Mutating a minibinder against ATP/cobalamin adenosyltransferase

The target is ATP/cobalamin adenosyltransferase, an enzyme that transfers an adenosyl group from ATP to cobalamin. The site spans helices, loops and parts of strands, with aromatic and aliphatic side chains set among charged ones.

Target sequence: MVESVQLETAKEVIDAAEQRAEEIDNPMVIAVSNSEGNLVAQHRMDGAWLASIDISRNKAYTAAALDMPTHDLADPTRPGKSLYGLQNTNQGRMVIFGGGYPLERDGDIVGAIGVSGGAVEQDMDVAESGVDRFDERSP

Starting binder sequence: HSEAERRELLENVQGIAREIIGVYLEDPELRARLNRRLVAARTAEEAGAAVREFLDAIRDTEDYEEVLDYLEIFKDRFGEEVYRVLLGQ

Predicted starting complex, target first:
Amino acid sequence: MVESVQLETAKEVIDAAEQRAEEIDNPMVIAVSNSEGNLVAQHRMDGAWLASIDISRNKAYTAAALDMPTHDLADPTRPGKSLYGLQNTNQGRMVIFGGGYPLERDGDIVGAIGVSGGAVEQDMDVAESGVDRFDERSP
Amino acid sequence: HSEAERRELLENVQGIAREIIGVYLEDPELRARLNRRLVAARTAEEAGAAVREFLDAIRDTEDYEEVLDYLEIFKDRFGEEVYRVLLGQ
Repeated sequence: MVESVQLETAKEVIDAAEQRAEEIDNPMVIAVSNSEGNLVAQHRMDGAWLASIDISRNKAYTAAALDMPTHDLADPTRPGKSLYGLQNTNQGRMVIFGGGYPLERDGDIVGAIGVSGGAVEQDMDVAESGVDRFDERSP
Repeated sequence: HSEAERRELLENVQGIAREIIGVYLEDPELRARLNRRLVAARTAEEAGAAVREFLDAIRDTEDYEEVLDYLEIFKDRFGEEVYRVLLGQ
């Protein structure tokens, strides 16, 4: 039985993401949720914009709910595609642009990370550093 | 509005705008210029002007209606005043 992400792991994931945000000189808000999409930890770096609190949390929620990176939702949600309108579901919490990633162990989702505060590519870069840290812990 | 309220309005507009412009505006030179304006903005009106230019740039694309729908979602999450600034009103 694979255990959902808990606080100590969330803090380690957030630390790695913060390190990358500092390296690129762009403060972020970084959220980590458990496998059910419920928030475990969130850090707002000094200087990160207020909106990023909500957006980062919902990127983690979305990645957990769908077990996929949020950037993979960009194409299937375009007009005429099969998931058009997804962002209007789940009380508007579904984020269809990059910066959210599932955290997986042995093919099972155990949590998710969400990052907001920069351009989408910067959000993704920072979030991927958190994912890499999580993957390195994996036996 | 208090100074804190003005800063919060500005920061909500800035954060939402940078994400949306980065996703939907394909012209890299315009995207970089509008991002610099967002970062430099000192008032919600200044940030809103950048968003208005973004909306004008995508008005004739298929993405325009999706962006407007997303702004309606952000209205519910961040409030009416944020929404009006994002629309350039």

All structures and outcomes here are computed predictions, plausible but untested by experiment. The binder is a helical protein of 89 residues. Its first helix runs past target Trp49, Leu50 and Phe97, and its fourth meets target Asp54, Gln87 and Ile96. Each design is made from the incumbent, the best binder so far, and compared with it.

Design 1 is p.Glu8Asp, in helix 1, where the glutamate rests against target Leu50. With this mutation included, the binder is expected to outbind the starting sequence, and it becomes the incumbent. The aspartate touches the same leucine, so the contacts do not explain the gain.

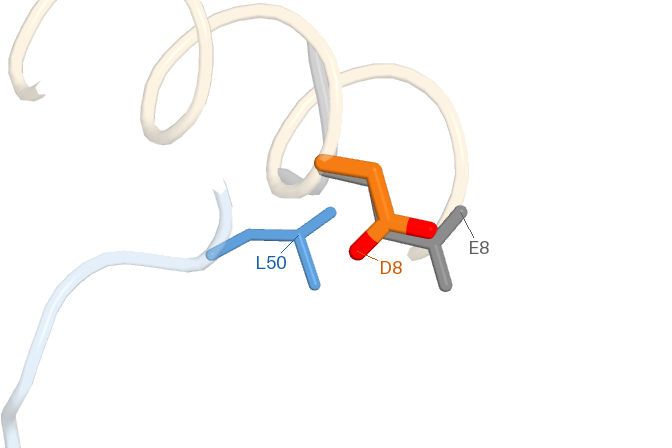
The p.Glu8Asp site beside target Leu50, with the old side chain in gray, the new one in orange and the target in blue. Each close-up shows one of several predicted models, with close polar atoms joined by dashes; the text goes by what most predictions agree on, which may be fewer bonds.

Design 2 is p.Arg33Glu, a charge reversal at a helix 2 position with no lasting target contact. It likely leaves complex formation unaffected, and the incumbent stays. The glutamate does not engage the target either. A hydrogen bond from binder Asp69 to target Tyr84 disappears, apparently at little cost.

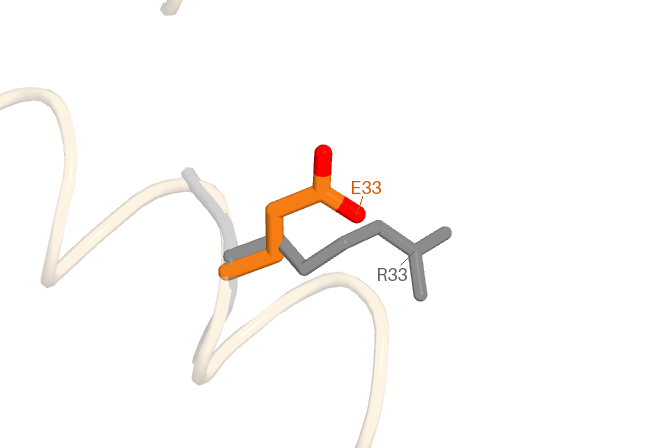
The p.Arg33Glu site, with no target residue near enough to draw.

Design 3 is p.Phe78Tyr, in helix 4, where the ring lies against target Ala51 and Asp54. Predicted verdict: an impaired binder. Tyrosine keeps both contacts and adds hydrogen bonds to Asp54 and the Ala51 backbone. These may not repay the cost of stripping water from its hydroxyl.

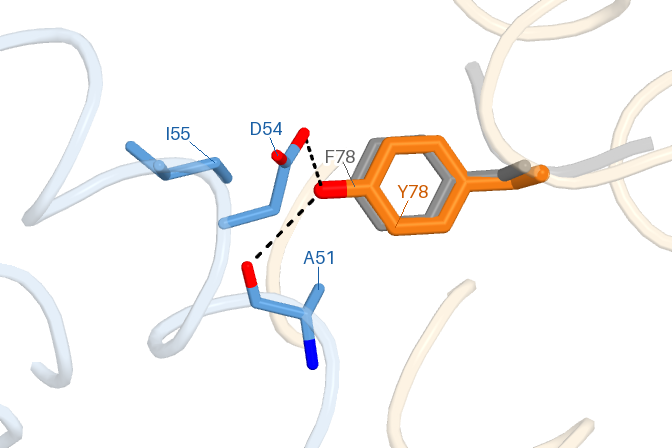
The p.Phe78Tyr site with target Ala51, Asp54 and Ile55.

Design 4 is p.Ile20Pro, replacing a helix 1 residue that only grazes target Phe97. The variant shows greatly reduced binding in the model. Proline sits against Phe97, while binder Tyr70 loses contact with target Gln87 and Met94. Lacking a backbone amide hydrogen, proline probably distorts the helix and shifts the interface.

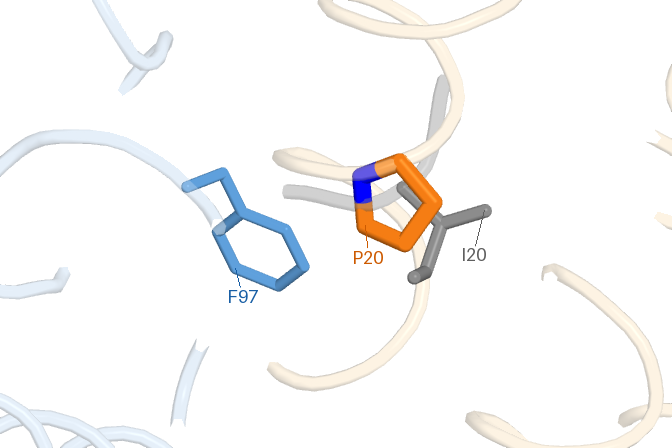
The p.Ile20Pro site beside target Phe97.

Design 5 is p.Arg18Phe + p.Ile20Val, both in helix 1. The arginine lies on target Trp49 and Gly118, and the isoleucine brushes target Phe97. Predicted binding afterward is about the same, so neither is kept. Phenylalanine retains the arginine's contacts and adds target Ala119, while valine meets Phe97. Unless the two effects cancel, binder position 18 seems not to need its charge.

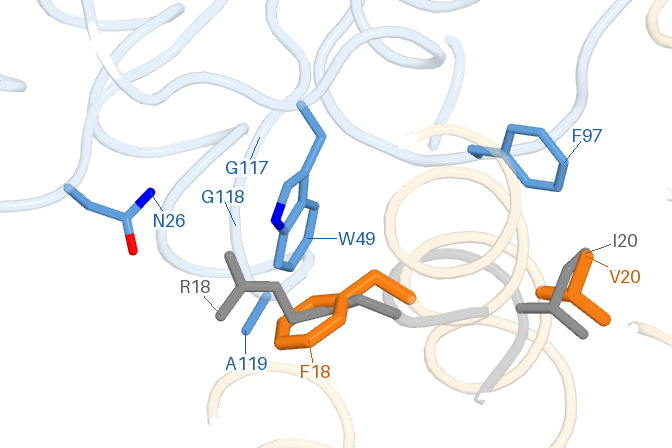
The p.Arg18Phe + p.Ile20Val sites with target Trp49, Phe97, Gly118 and Ala119.

Design 6 is p.Asp8Val + p.Glu11Trp, in helix 1. Both old residues touch target Leu50. The glutamate also hydrogen bonds to its backbone, leans on target Trp49 and forms a salt bridge with target Arg44. The binder is now predicted to bind far less readily. It cannot be placed reliably, so its new contacts are unknown. Trading the glutamate's polar links for a bulky ring is a plausible cause, though the valine may contribute.

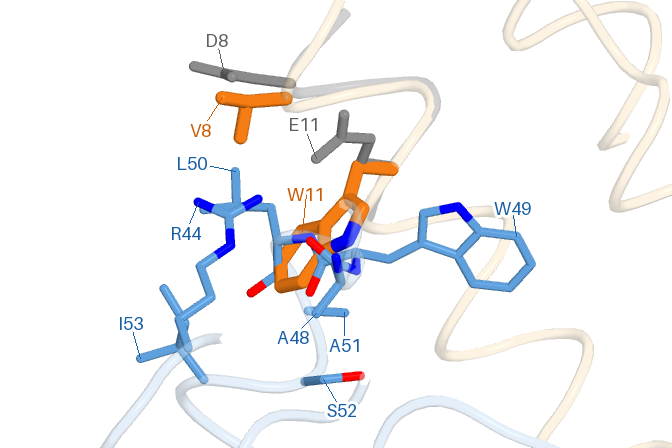
The p.Asp8Val + p.Glu11Trp variant laid onto the incumbent's pose, with target Arg44, Trp49 and Leu50.

Design 7 is p.Arg77Met, in helix 4. The arginine forms a salt bridge with target Asp54 and a hydrogen bond to the target Gln91 backbone, close to the like charge of target Arg93. As long as it carries this mutation, the binder is expected to underperform the incumbent. Methionine touches Asp54 but replaces neither polar link, which probably outweighs any relief from repulsion.

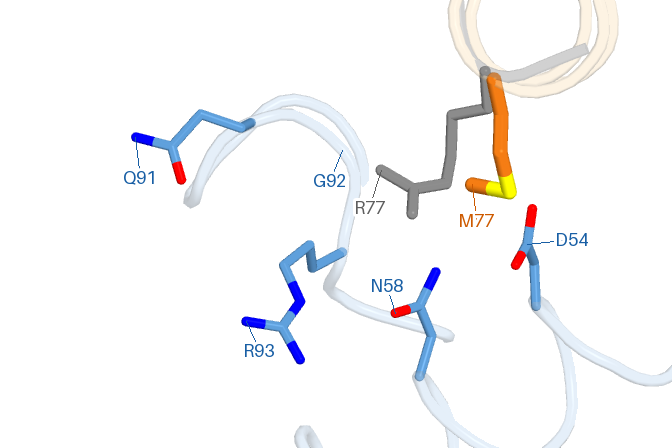
The p.Arg77Met site with target Asp54, Gln91 and Arg93.

Design 8 is p.Glu19Ile, in helix 1. On the target, the glutamate pairs with Lys59, hydrogen bonds to Ser116 and rests on Phe97, with the negative Asp123 nearby. The mutation likely disfavors complex formation strongly. Isoleucine contacts target Ile55 and Phe97, but nonpolar packing appears a poor substitute for the salt bridge and hydrogen bond.

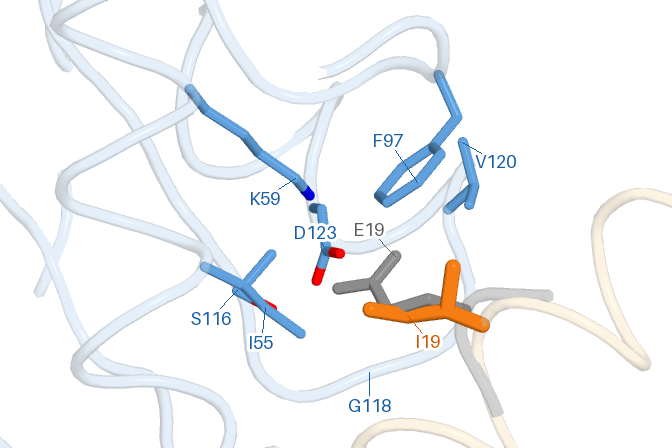
The p.Glu19Ile site with target Ile55, Lys59, Phe97 and Ser116.

Design 9 is p.Asn12Ala + p.Glu66Ala. The asparagine, in helix 1, touches target Leu50 and Ala51 and hydrogen bonds to the latter's backbone. The glutamate, in helix 4, meets target Pro79. The computed verdict is an impaired binder. Binder Ala12 hardly reaches its neighbors, while Ala66 contacts target Pro79 and Tyr84. Losing the asparagine's grip is a likely reason, but the two mutations are not separated.

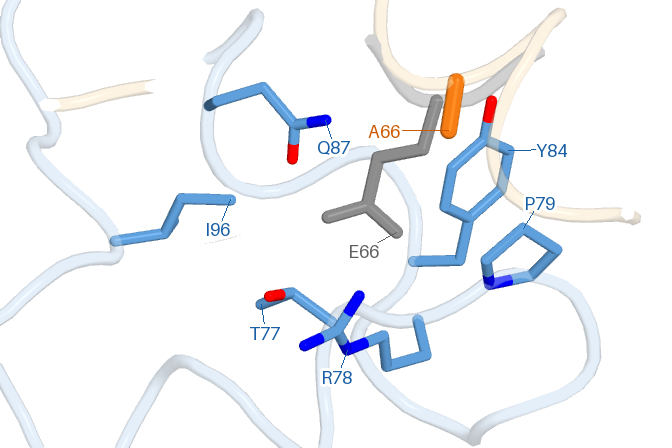
The p.Glu66Ala site with target Pro79 and Tyr84.

Design 10 is p.Gly15Glu + p.Asp63Tyr. The glycine, in helix 1, skims target Trp49, Ala51 and Ile55, and the aspartate, in helix 4, forms a salt bridge with target Arg78. The variant shows reduced predicted binding. The glutamate presses on target Trp49, Ala51 and Ser52 and hydrogen bonds to Ser116, but approaches target Asp123. Tyrosine touches and hydrogen bonds to Arg78 without balancing its charge. Crowding, repulsion or the lost salt bridge could each be responsible.

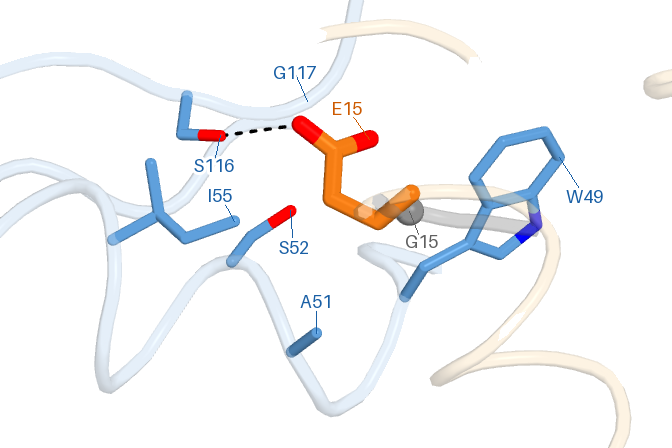
The p.Gly15Glu site with target Trp49, Ala51, Ser52 and Ser116.

Design 11 is p.Val23Tyr + p.Tyr70Trp. The valine, in helix 1, touches target Phe97 and Val120. The old tyrosine, in helix 4, lies on target Gln87, Ile96 and Phe97 and hydrogen bonds to the target backbone at Met94 and Ile96. Modelled binding after the pair is stronger, and both join the incumbent. Binder Tyr23 covers target Ala74, Ile96 and Phe97, while binder Trp70 adds target Val95 and gives up the backbone bonds. Broader coverage of this hydrophobic loop probably helps, though neither mutation can be credited alone.

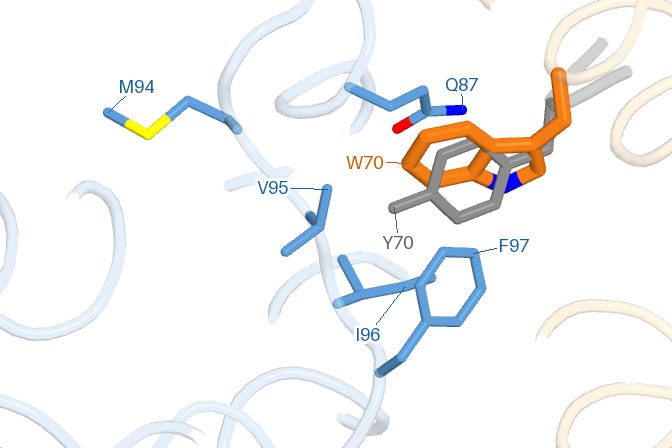
The p.Tyr70Trp site with target Gln87, Met94, Val95, Ile96 and Phe97.

Design 12 is p.Ile58Val, at a helix 3 position that makes no persistent target contact. The binder is predicted to bind as before, and the incumbent stands. Valine also stays clear of the target, which fits the lack of effect.

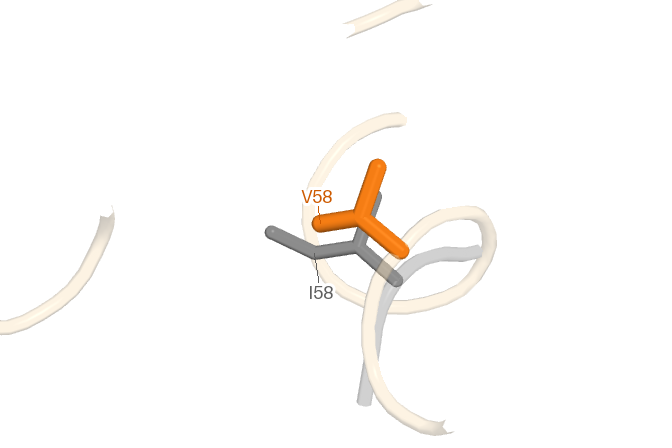
The p.Ile58Val site, with no target residue within drawing range.

Design 13 is p.Arg77Ile. In the incumbent, this arginine pairs with target Asp54 near target Arg57 and Arg93. With isoleucine in its place, the binder is expected to fall behind the incumbent. The new side chain touches only target Gly92. As with methionine, the missing salt bridge is the likely cost.

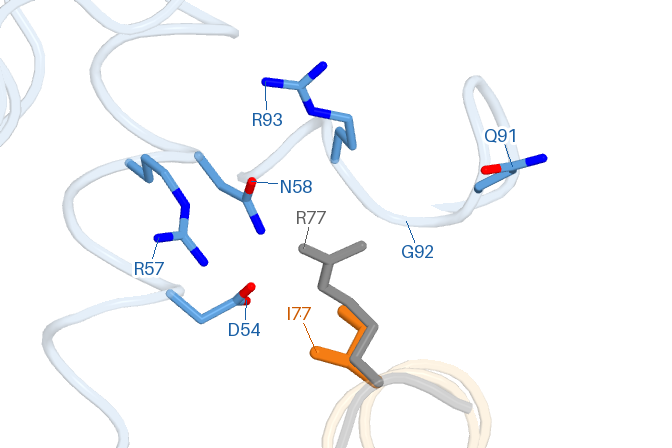
The p.Arg77Ile site with target Asp54, Arg57, Gly92 and Arg93.

Design 14 is p.Arg18Glu + p.Ile20Met + p.Arg77Asn. Binder Arg18 rests on target Trp49 and Gly118 and hydrogen bonds to the target Gly117 backbone. Binder Ile20 grazes target Phe97, and binder Arg77 pairs with target Asp54. The combination likely disfavors complex formation. The glutamate keeps the packing and bonds to the target Ala119 backbone instead, methionine has no stable contact, and asparagine only brushes target Gln91 and Gly92. Losing the Asp54 pairing fits designs 7 and 13, although the other mutations may share the blame.

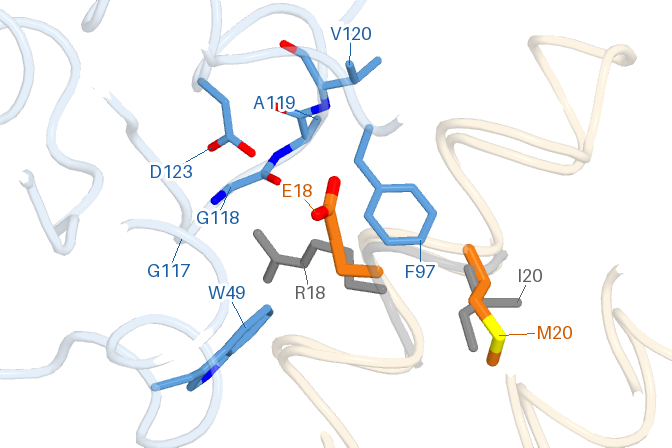
The p.Arg18Glu + p.Ile20Met sites with target Trp49, Phe97, Gly117, Gly118 and Ala119.

Design 15 is p.Glu3Pro + p.Tyr23His + p.Asn35Asp. The tyrosine covers target Ala74, Ile96 and Phe97, while the glutamate in helix 1 and the asparagine in helix 2 have no regular target partner. Predicted verdict: an improved binder, and all three are carried forward. Histidine keeps the tyrosine's partners, and the other two remain off the interface. Binder Arg18 gains contact with target Ala119, and binder Ile20 with target Phe97. Helix 1 may settle more closely, and proline is generally easier to accommodate at the start of a helix than midway, but the cause is unresolved.

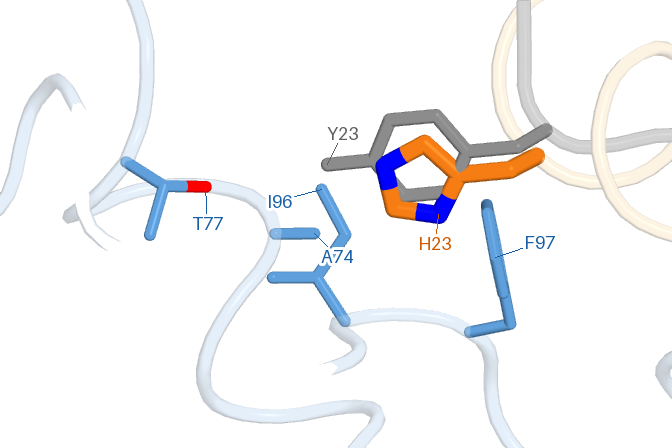
The p.Tyr23His site with target Ala74, Thr77, Ile96 and Phe97.

Design 16 is p.Gly15Val + p.Gly22Ile + p.Phe78Ile. In helix 1, the first glycine lightly touches target Trp49, Ala51 and Ile55, and the second target Val120. The phenylalanine lies on target Ala51 and Asp54. The variant shows sharply reduced binding in the model, with no dependable bound arrangement. Branched side chains in place of the glycines may hold helix 1 off the target, and the lost ring may add to the damage.

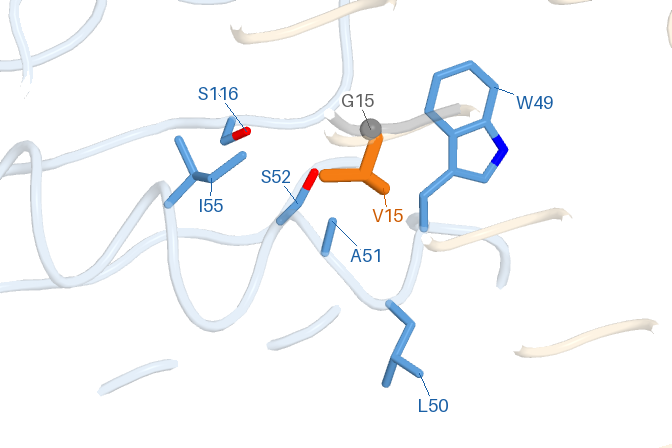
The p.Gly15Val site laid onto the incumbent's pose, with target Trp49, Ala51 and Ile55.

Design 17 is p.His23Gln, where the histidine contacts target Ala74, Ile96 and Phe97. Computed binding after the change is about the same, so histidine stays. Glutamine keeps Ile96 and Phe97 and lets go of Ala74, suggesting that neither that contact nor an aromatic ring is essential here.

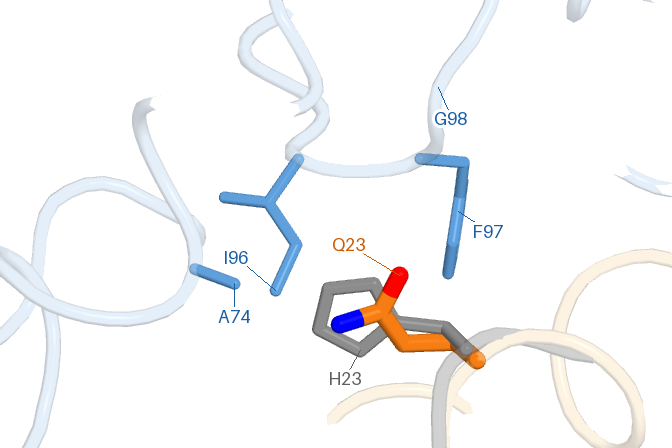
The p.His23Gln site with target Ala74, Ile96 and Phe97.

Design 18 is p.Asn12Asp + p.Gln14Lys + p.Val39Leu. The asparagine sits on target Leu50 and Ala51 and bonds to the Ala51 backbone. The glutamine in helix 1 and the valine in helix 2 both touch target Trp49, the glutamine also through a hydrogen bond. The binder is now expected to bind much less readily. Aspartate keeps the backbone bond but loses the packing, lysine touches Trp49 without a hydrogen bond, and leucine retains its contact. Placing charges where neutral amides fit may be costly, though no single mutation is isolated.

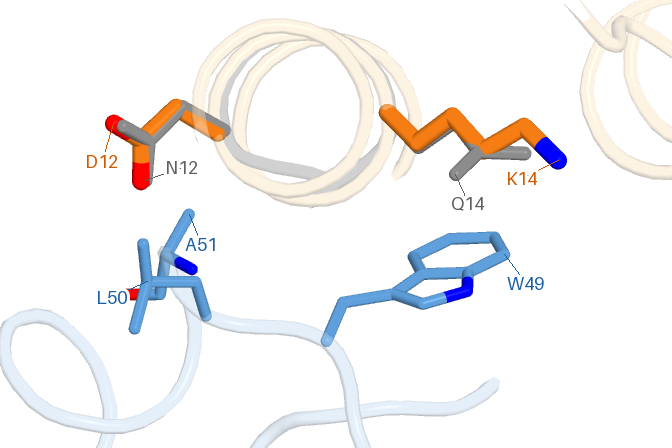
The p.Asn12Asp + p.Gln14Lys sites with target Trp49, Leu50 and Ala51.

Design 19 is p.Asp8Val + p.Glu11Leu + p.His23Leu. The aspartate touches target Leu50, the glutamate engages target Arg44, Trp49 and Leu50, and the histidine covers target Ala74, Ile96 and Phe97. With these mutations included, the binder is predicted to trail the incumbent by a wide margin. No trustworthy pose emerges from which to read contacts. As in design 6, both acidic residues are gone, which points to that pair without showing which matters more.

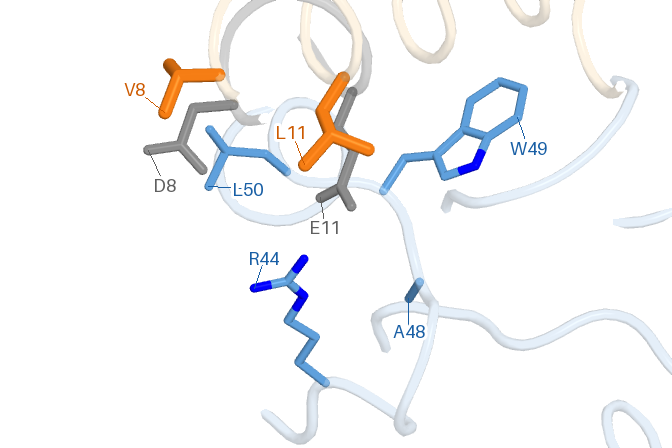
The p.Asp8Val + p.Glu11Leu sites laid onto the incumbent's pose, with target Arg44, Trp49 and Leu50.

The best overall is design 15, carrying p.Glu3Pro + p.Glu8Asp + p.Val23His + p.Asn35Asp + p.Tyr70Trp relative to the start. It is predicted to be a far better binder than the starting sequence, with a confidently modelled interface.

Final binder sequence: HSPAERRDLLENVQGIAREIIGHYLEDPELRARLDRRLVAARTAEEAGAAVREFLDAIRDTEDYEEVLDWLEIFKDRFGEEVYRVLLGQ

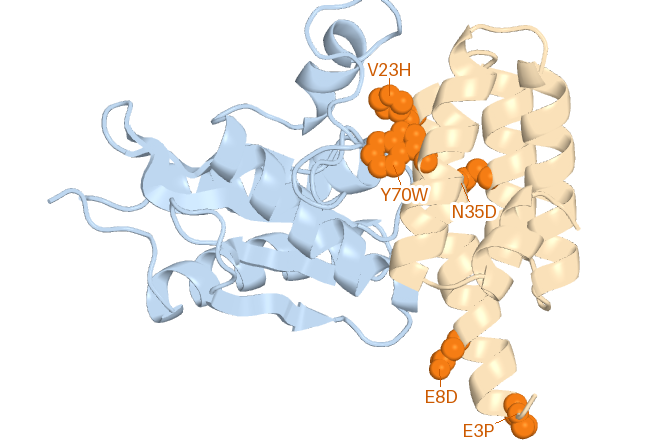
The whole final complex, with the target in pale blue, the binder in pale orange and side chains that differ from the start as orange spheres.

The predictions favor a binder that answers this target's charges. The clearest cases are binder Glu19 against target Lys59 and Ser116, and binder Arg77 against target Asp54, where nonpolar replacements lose ground even though they remove a nearby like-charge pairing. Binder Glu11 against target Arg44 and binder Asp63 against target Arg78 also look worth keeping, on evidence from combined mutations only. At binder position 8, aspartate is preferred to glutamate.

Around target Trp49 to Ala51, the predictions favor neutral amides at binder positions 12 and 14 and glycine at 15, again judging from combined mutations, and phenylalanine over tyrosine at 78. Over target Val95 to Phe97, they favor binder Trp70 together with a residue at 23 that reaches target Ile96 and Phe97, where histidine and glutamine serve about equally.

The changes to avoid are proline in the middle of helix 1, nonpolar replacements for salt-bridging residues and, probably, bulk at that helix's glycines. Added contacts or hydrogen bonds alone do not ensure stronger predicted binding.